Student: An asparagine on a strand of our target, a DUF4176 domain-containing protein, is ringed by hydrogen bonds from a nanobody's CDR3 loop.

The target is: MISRGRFSFRETEEGDENSMTQWSGILPPGSVVMLKGATRRLQIMGLVQANAETKKLYDYCAVPFPEGYAGPNRVIMFQHEDIDRIYAVGHLDEGTYSFLDHAEQRLRDLREGKMTFEEAMRTPWKKGAPNEI

The starting nanobody binder is: QVQLQESGGGLVQPGGSLRLSCAASGSTSSIFAMGWYRQAPGKQREQVATINLGGITDYADSVKGRFTISRDNAKNTVYLQMNSLKPEDTAVYYCNAERPVTIFLSRNSWGQGTQVTVSS

Folding the sequences together gives this model.
């Protein structure tokens, strides 16, 4: 199963019309969204976040758009279902698709207890290539 | 640091109402969600209601239709309107504020709790 819906968005990547709203599944970092009931846009900064005490998982962390990251005090965490509108999807390439697959697997592993939260924080999203930052 | 001050608890008869308030002070600009949890004797602490920055609420099934969470326009105070109270609602109610501590983790700040007792 292709399963991610990412391929259907790729078919409309130029946004000939409103097709960008057809994205299904977890959004990549760099995506710009607005939450239900909010008036300010957010830029998704990372995936798979958690509350240290309750272990509640969040799909995303984000920062205000267009200002960007200004320290942890400006980070907001939320679920995919909190999103009202997608203004832009982050850059898509093979690296993006691989990362999204890893992020979804990590969420499953955390929910099933196969990975501890501390382990997730220490584990790189993918095996590092020598030239990666 | 976030400090939470709860008020509004007390003794009430079944079918009565109470309104809990929680005011947040200190480093409040990073709070992205607030809510109420409760703990009855011999039970685990459970979520009652939460509200995020976008105004999205989430309620425990046992309180849906009876409790309403709301947030002050200033965004530093959260309220819990509790109607049609039942003896089963007897618990210590804790205010909660969730804030990021790193780009990957959040933590809770907790109030000291306010007792709600529903008894005839």
């Amino acid at each position: 199963m292709i399963s991610r819906g990412r391929f259907s968005f790729r078919e409309t990547e130029e946004g000939d019309e409103n097709s960008m709203t057809q994205w299904s599944g977890i959004l990549p970092p760099g995506s710009v969204v607005m939450l239900k009931g909010a008036t300010r846009r957010l830029q998704i900064m990372g995936l798979v976040q958690a509350n240290a005490e309750t272990k509640k998982l969040y799909d995303y962390c984000a920062v205000p758009f267009p200002e960007g990251y200004a320290g942890p005090n400006r980070v907001i965490m939320f679920q995919h279902e909190d999103i009202d509108r997608i203004y832009a999807v982050g850059h898509l390439d093979e690296g993006t698709y691989s990362f999204l697959d890893h992020a979804e697997q990590r969420l499953r592993d955390l929910r099933e207890g196969k990975m501890t939260f501390e382990e997730a924080m220490r584990t790189p999203w993918k095996k590092g290539a020598p030239n990666e930052i | 640091q976030v400090q939470l001050q709860e008020s509004g608890g007390g003794l009430v008869q079944p079918g009565g109402s109470l309104r809990l308030s929680c005011a947040a002070s200190g480093s409040t600009s990073s709070i992205f969600a607030m809510g109420w949890y409760r703990q009855a004797p011999g039970k685990q602490r459970e979520q009652v209601a939460t509200i995020n920055l976008g105004g999205i609420t989430d309620y425990a099934d046992s309180v849906k239709g009876r409790f309403t969470i709301s947030r002050d326009n200033a965004k530093n105070t959260v309220y819990l309107q509790m109607n049609s109270l039942k003896p089963e609602d007897t618990a210590v109610y804790y205010c909660n504020a969730e804030r990021p501590v790193t780009i990957f983790l959040s933590r809770n700040s907790w109030g000291q709790g306010t007792q709600v007792t529903v008894s005839s």

Tutor: That is target Asn51, numbering each chain sequentially. All structures and binding changes here are computed predictions, not observations. Each step is compared with the parent sequence, the best design so far.

Student: Binder Gly54 in CDR2 grazes target Lys36, Gly37 and Ala38, while Ile103 in CDR3 rests on target Met45 and Tyr69. Does binding rise after G54E/I103L?

Tutor: No, predicted binding falls. No reliable pose emerges, so contacts cannot show which substitution is responsible.

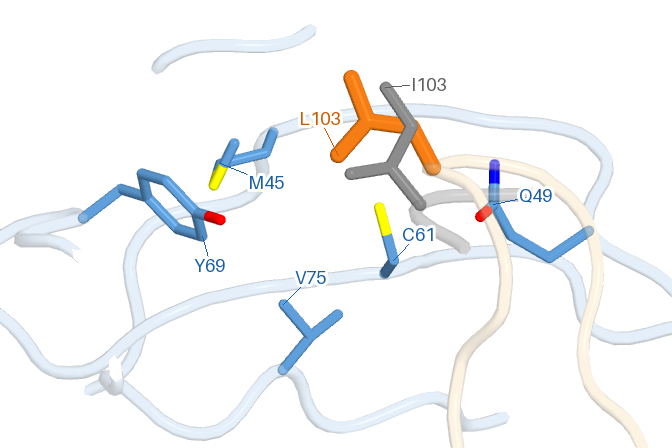
I103L with target Met45, Gln49, Cys61, Tyr69 and Val75; the old side chain is gray, the new orange and the target's residues blue. In every panel, a dashed line is a polar contact in that particular model; the discussion ignores those that don't recur across predictions.

Student: Binder Pro100 lies against target Pro72 and Val75. How does P100G look?

Tutor: Poor; modelled binding deteriorates, and the pose is uncertain. Glycine may leave CDR3 too flexible.

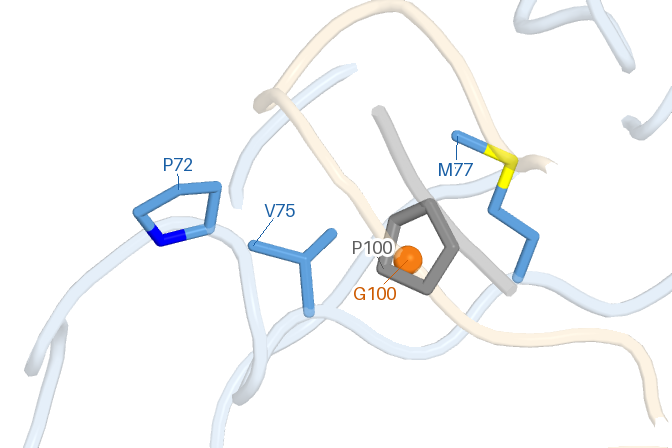
P100G with target Pro72, Val75 and Met77.

Student: Binder Ser30 in CDR1 touches target Asn73, and Asn52 in CDR2 brushes target Asp82. Would S30D/N52G bind better or worse?

Tutor: Worse, by prediction. Without a dependable structure, the cause stays open.

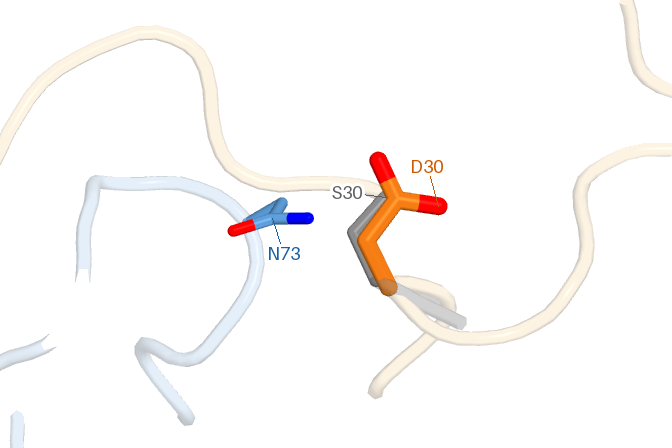
S30D with target Asn73.

Student: Binder Ile103 meets target Met45 and Tyr69, while binder Phe104 hydrogen-bonds through its backbone to target Gln49 and Ala50. Does binding rise after I103L/F104H?

Tutor: Yes, predicted binding rises greatly, and this becomes the parent sequence. Leu103 nestles against target Cys61, Tyr69 and Val75, its backbone bonding to Gln49. His104 keeps the Ala50 pairing and bonds to target Gln49 and the Val48 backbone. Leucine's shape may suit that hydrophobic patch, and histidine offers polar atoms phenylalanine lacks, but neither earns sole credit.

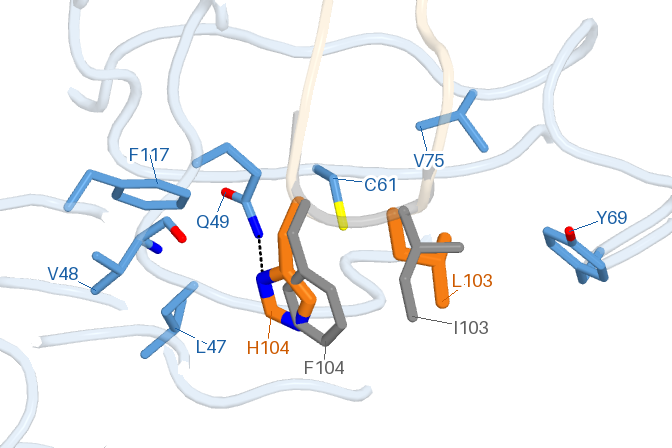
I103L/F104H with target Val48, Gln49, Cys61, Tyr69 and Val75.

Student: With binder Leu103 on that patch and His104 bonded to that strand, how does L103P/H104F look?

Tutor: Very poor; computed binding deteriorates sharply, with no trustworthy pose. Proline lacks a backbone hydrogen-bond donor and phenylalanine a side-chain one, so either could loosen the grip.

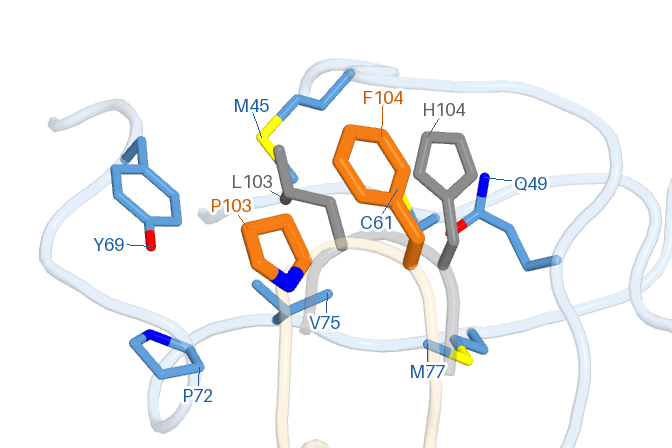
L103P/H104F with target Gln49, Cys61, Tyr69 and Val75.

Student: Binder Pro100 now touches target Pro72, Asn73 and Val75; binder Asn108 bonds to target Asn51 and Glu53. Would P100T/N108S bind better or worse?

Tutor: Neither; the prediction is about the same, so the parent sequence stays. Thr100 touches Pro72 and Val75, bonding to the latter's backbone, while Ser108 loses the side-chain bond to Glu53. Opposing effects could be cancelling.

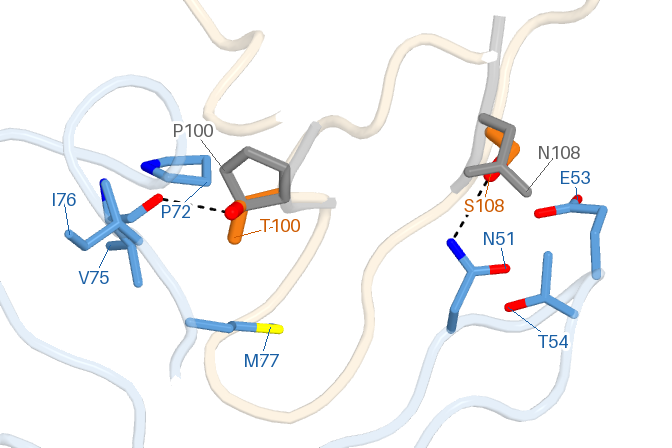
P100T/N108S with target Asn51, Glu53, Pro72 and Val75.

Student: Does binding rise after N108S alone, replacing that same partner of target Asn51 and Glu53?

Tutor: Yes, predicted binding rises, and the substitution is kept. Ser108 holds Asn51 and, through its backbone, Glu53. Binder Arg107 now leans on target Glu53, and framework Trp110 on target Thr54. The smaller side chain perhaps lets its neighbours settle closer, and Thr100 apparently offset that benefit.

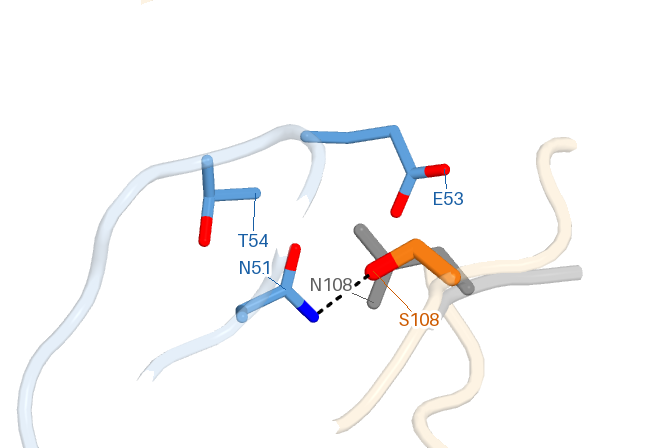
N108S with target Asn51, Glu53 and Thr54.

Student: Binder Glu98 touches and hydrogen-bonds to target Asn51 and Tyr58. How does E98Q look?

Tutor: Very poor; modelled binding drops steeply. Gln98 keeps the bonds but loses the packing. A charged carboxylate probably accepts those bonds more strongly than a neutral amide.

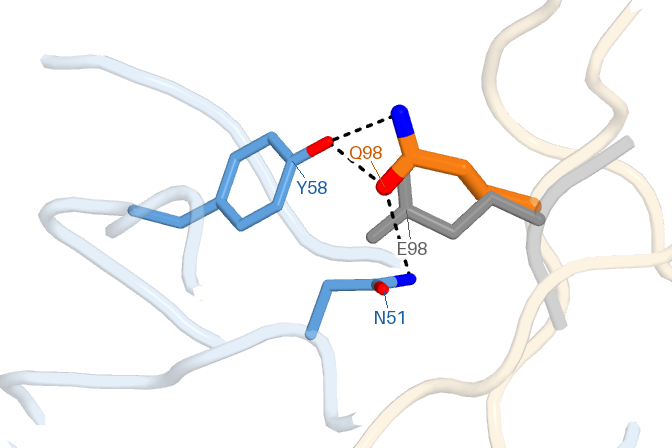
E98Q with target Asn51 and Tyr58.

Student: Binder Asn52 only skims target Asp82, and binder Gly55 has no steady partner. Would N52K/G55T bind better or worse?

Tutor: Better, by prediction, and both carry forward. Lys52 forms a salt bridge with target Asp82 and lies on Phe78, despite the like charge of target Lys56 nearby. Thr55 bonds to the target's Lys36 backbone and touches Gly37, while binder Leu53 and Ile56 reach target Leu35. Together the substitutions seem to anchor CDR2.

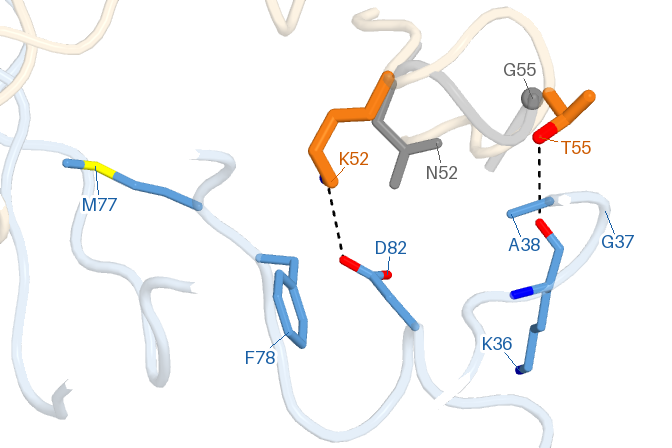
N52K/G55T with target Lys36, Gly37, Phe78 and Asp82.

Student: Binder Pro100 rests on target Val75, and binder Leu105 on target Ala52 and Phe117. Does binding rise after P100Y/L105E?

Tutor: No, computed binding falls. Tyr100 adds target Met45, Pro72 and Met77, and Glu105 keeps leucine's neighbours, but binder Leu103 loses target Gln49 and Cys61. Tyrosine may displace the loop, or a charge may suit those nonpolar neighbours badly.

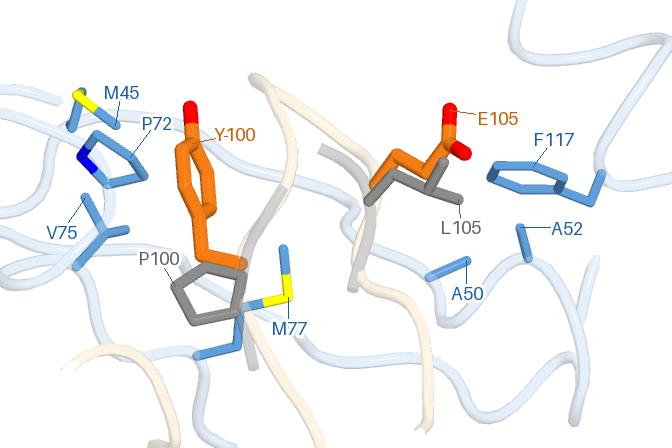
P100Y/L105E with target Met45, Ala52, Val75 and Phe117.

Student: Binder Val101 grazes target Pro72, and binder Ser108 bonds to target Asn51 and Glu53. How does V101I/S108N look?

Tutor: Very poor; expected binding deteriorates greatly. Ile101 merely brushes target Ala52, and Asn108 holds Asn51 without the backbone bond to Glu53. That fits a preference for serine, though isoleucine may share the blame.

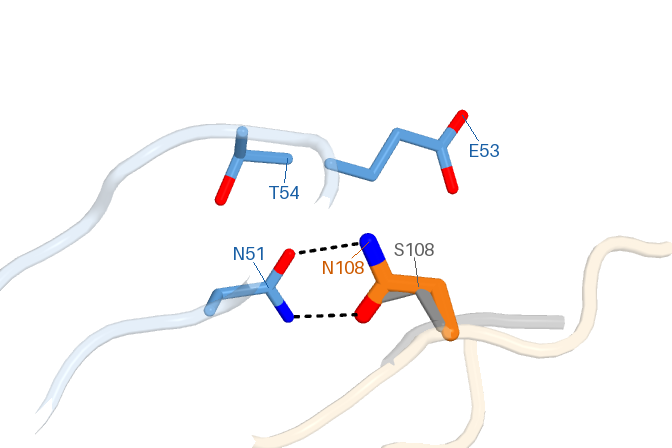
S108N with target Asn51, Glu53 and Thr54.

Student: Binder Thr55 engages target Lys36 and Gly37, while binder Asn96 scarcely reaches target Thr54. Would T55I/N96S bind better or worse?

Tutor: Neither; predicted binding is similar, and the parent sequence stands. Ile55 lies on target Gly37 and Ala38, and Ser96 has no stable contact. Added packing may compensate for the lost hydrogen bond.

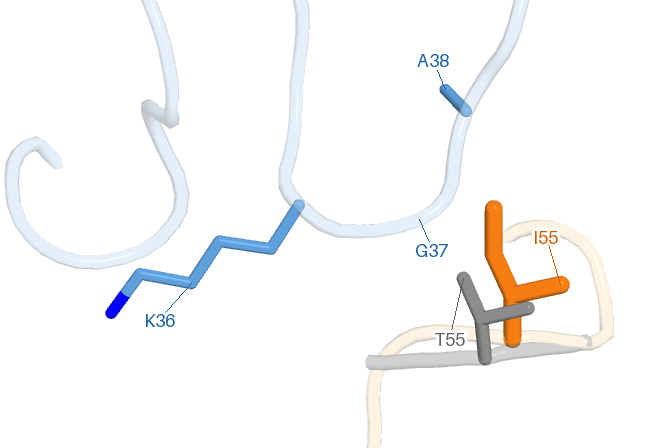
T55I with target Lys36, Gly37 and Ala38.

Student: Binder His104 bonds to the backbone of target Val48 and Ala50, and binder Arg107 forms a salt bridge with target Glu53. Does binding rise after H104F/R107E?

Tutor: No, it is predicted to fall. Phe104 keeps only the Ala50 pairing, and Glu107 just skims target Asn51 and Ala52. Losing the Val48 bond, the salt bridge or both could explain it.

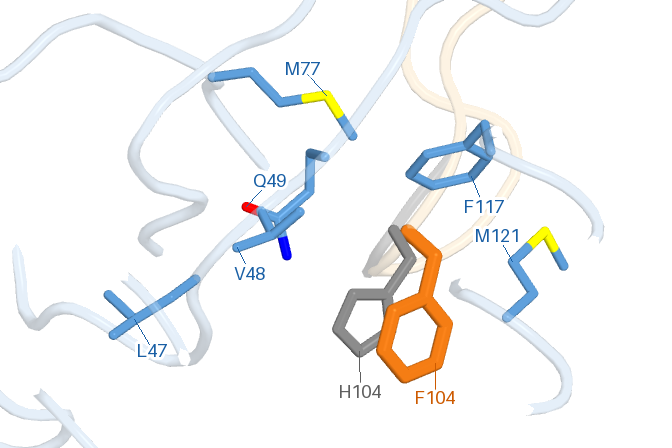
H104F with target Leu47, Val48 and Gln49.

Student: Binder Thr55 holds the target's Lys36 loop. Binder Ser106 pairs backbones with target Ala50 and Ala52, bonds to Asn51 and touches Met77. How does T55G/S106M look?

Tutor: Very poor; modelled binding plunges, and the pose is unresolved. Earlier parent sequences managed with Gly55, so crowding by methionine is the likelier, though unproven, cause.

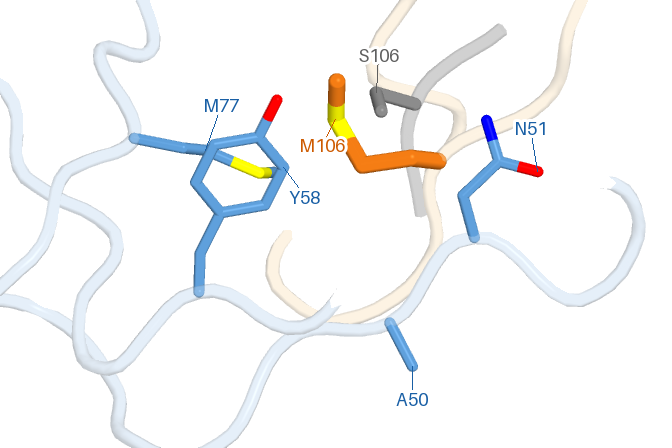
S106M with target Ala50, Asn51, Tyr58 and Met77.

Student: Would E98Y, replacing the binder glutamate that holds target Asn51 and Tyr58, bind better or worse?

Tutor: Far worse, by prediction, with no reliable placement. Like glutamine, tyrosine removes the charge, again suggesting that the carboxylate matters.

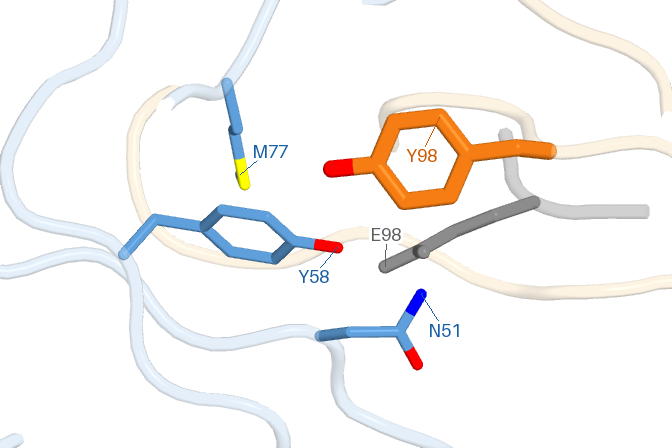
E98Y with target Asn51, Tyr58 and Met77.

Student: Binder Thr55 meets target Lys36 and Gly37, and binder Leu105 covers target Ala52 and Phe117. Does binding rise after T55S/L105D?

Tutor: No, computed binding falls sharply. Ser55 loses steady contact, and Asp105 makes only glancing ones. Binder Leu103 loses its bond to target Gln49, and binder Ser106 those to target Asn51 and Ala52. A short acid on nonpolar surface may unsettle the strand pairing, although Ser55 could contribute.

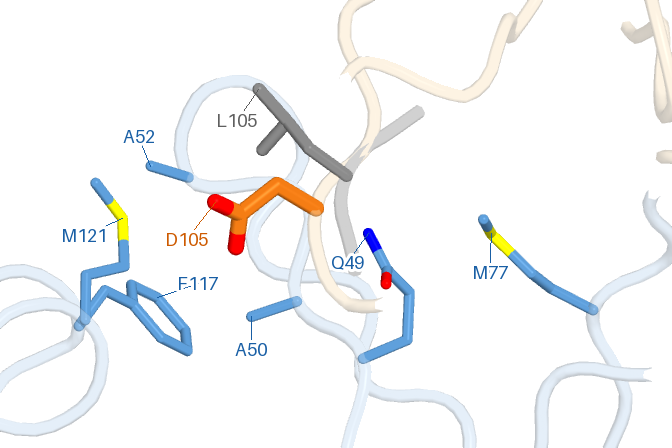
L105D with target Ala50, Ala52, Phe117 and Met121.

Student: Binder Pro100 sits on target Val75. How does P100G look in this parent sequence?

Tutor: Poor; predicted binding deteriorates. Gly100 hardly reaches target Pro72 and leaves Val75, so proline probably supplies both packing and stiffness.

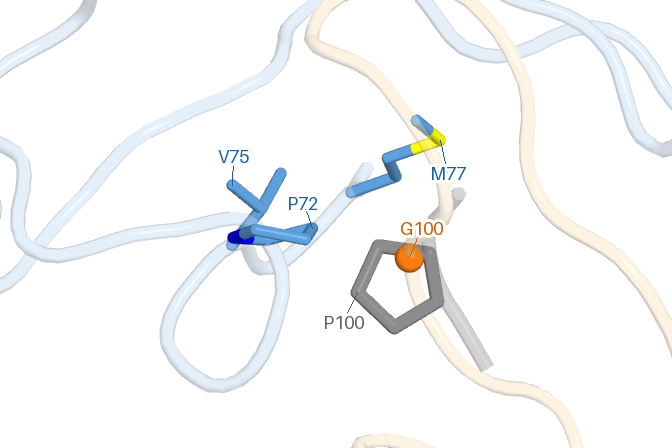
P100G with target Pro72, Val75 and Met77.

Student: Binder Phe32 in CDR1 lies on target Tyr58, Ile76 and Met77, and binder Leu53 on target Leu35. Would F32Y/L53R bind better or worse?

Tutor: Far worse, in the prediction. Tyr32 bonds to the target's Met77 backbone but leaves Tyr58, and Arg53 bonds to the target's Asn73 backbone. Binder Lys52 loses target Phe78, and binder Thr55 releases its loop. The new bonds seem to come at the cost of CDR2's seating.

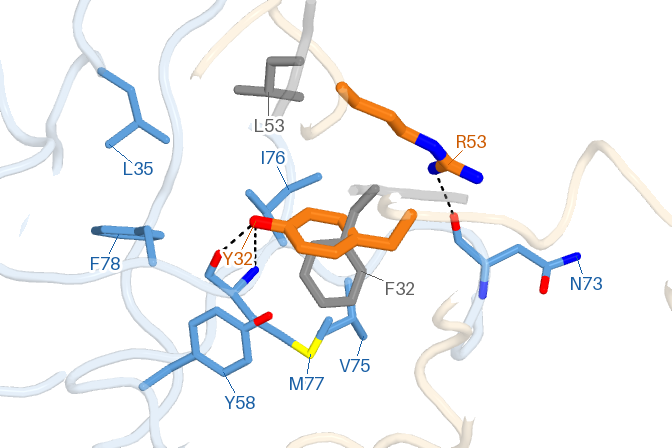
F32Y/L53R with target Leu35, Tyr58, Asn73 and Met77.

Student: Which design is best overall?

Tutor: N52K/G55T/I103L/F104H/N108S, predicted to bind far better than the start, with a confidently modelled interface: QVQLQESGGGLVQPGGSLRLSCAASGSTSSIFAMGWYRQAPGKQREQVATIKLGTITDYADSVKGRFTISRDNAKNTVYLQMNSLKPEDTAVYYCNAERPVTLHLSRSSWGQGTQVTVSS

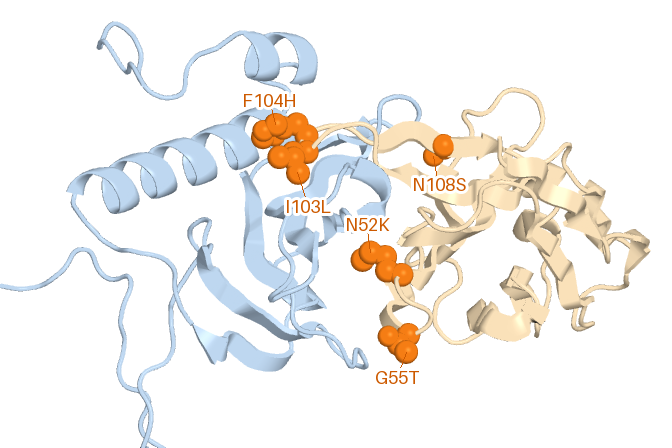
The final complex, with the target pale blue, the binder pale orange and side chains that differ from the start as orange spheres.

Student: What does this target want from a binder?

Tutor: The predictions favor a CDR3 paired with the target backbone at Ala50 and Ala52, surrounding target Asn51 with charged Glu98 and small, polar Ser106 and Ser108. They favor rigid Pro100 and hydrophobic Leu103 by target Val75, hydrogen-bonding His104 by target Val48, and nonpolar Leu105 by target Phe117. Support comes from binder Phe32 on target Tyr58, positive Lys52 facing target Asp82, and threonine or perhaps isoleucine at binder position 55.

They argue against neutralizing binder Glu98 or putting glycine at 100. Less certainly, since these came in pairs, avoid proline at 103, phenylalanine at 104, acids at 105 or 107, bulk at 106, and trading nonpolar packing at 32 and 53 for hydrogen bonds.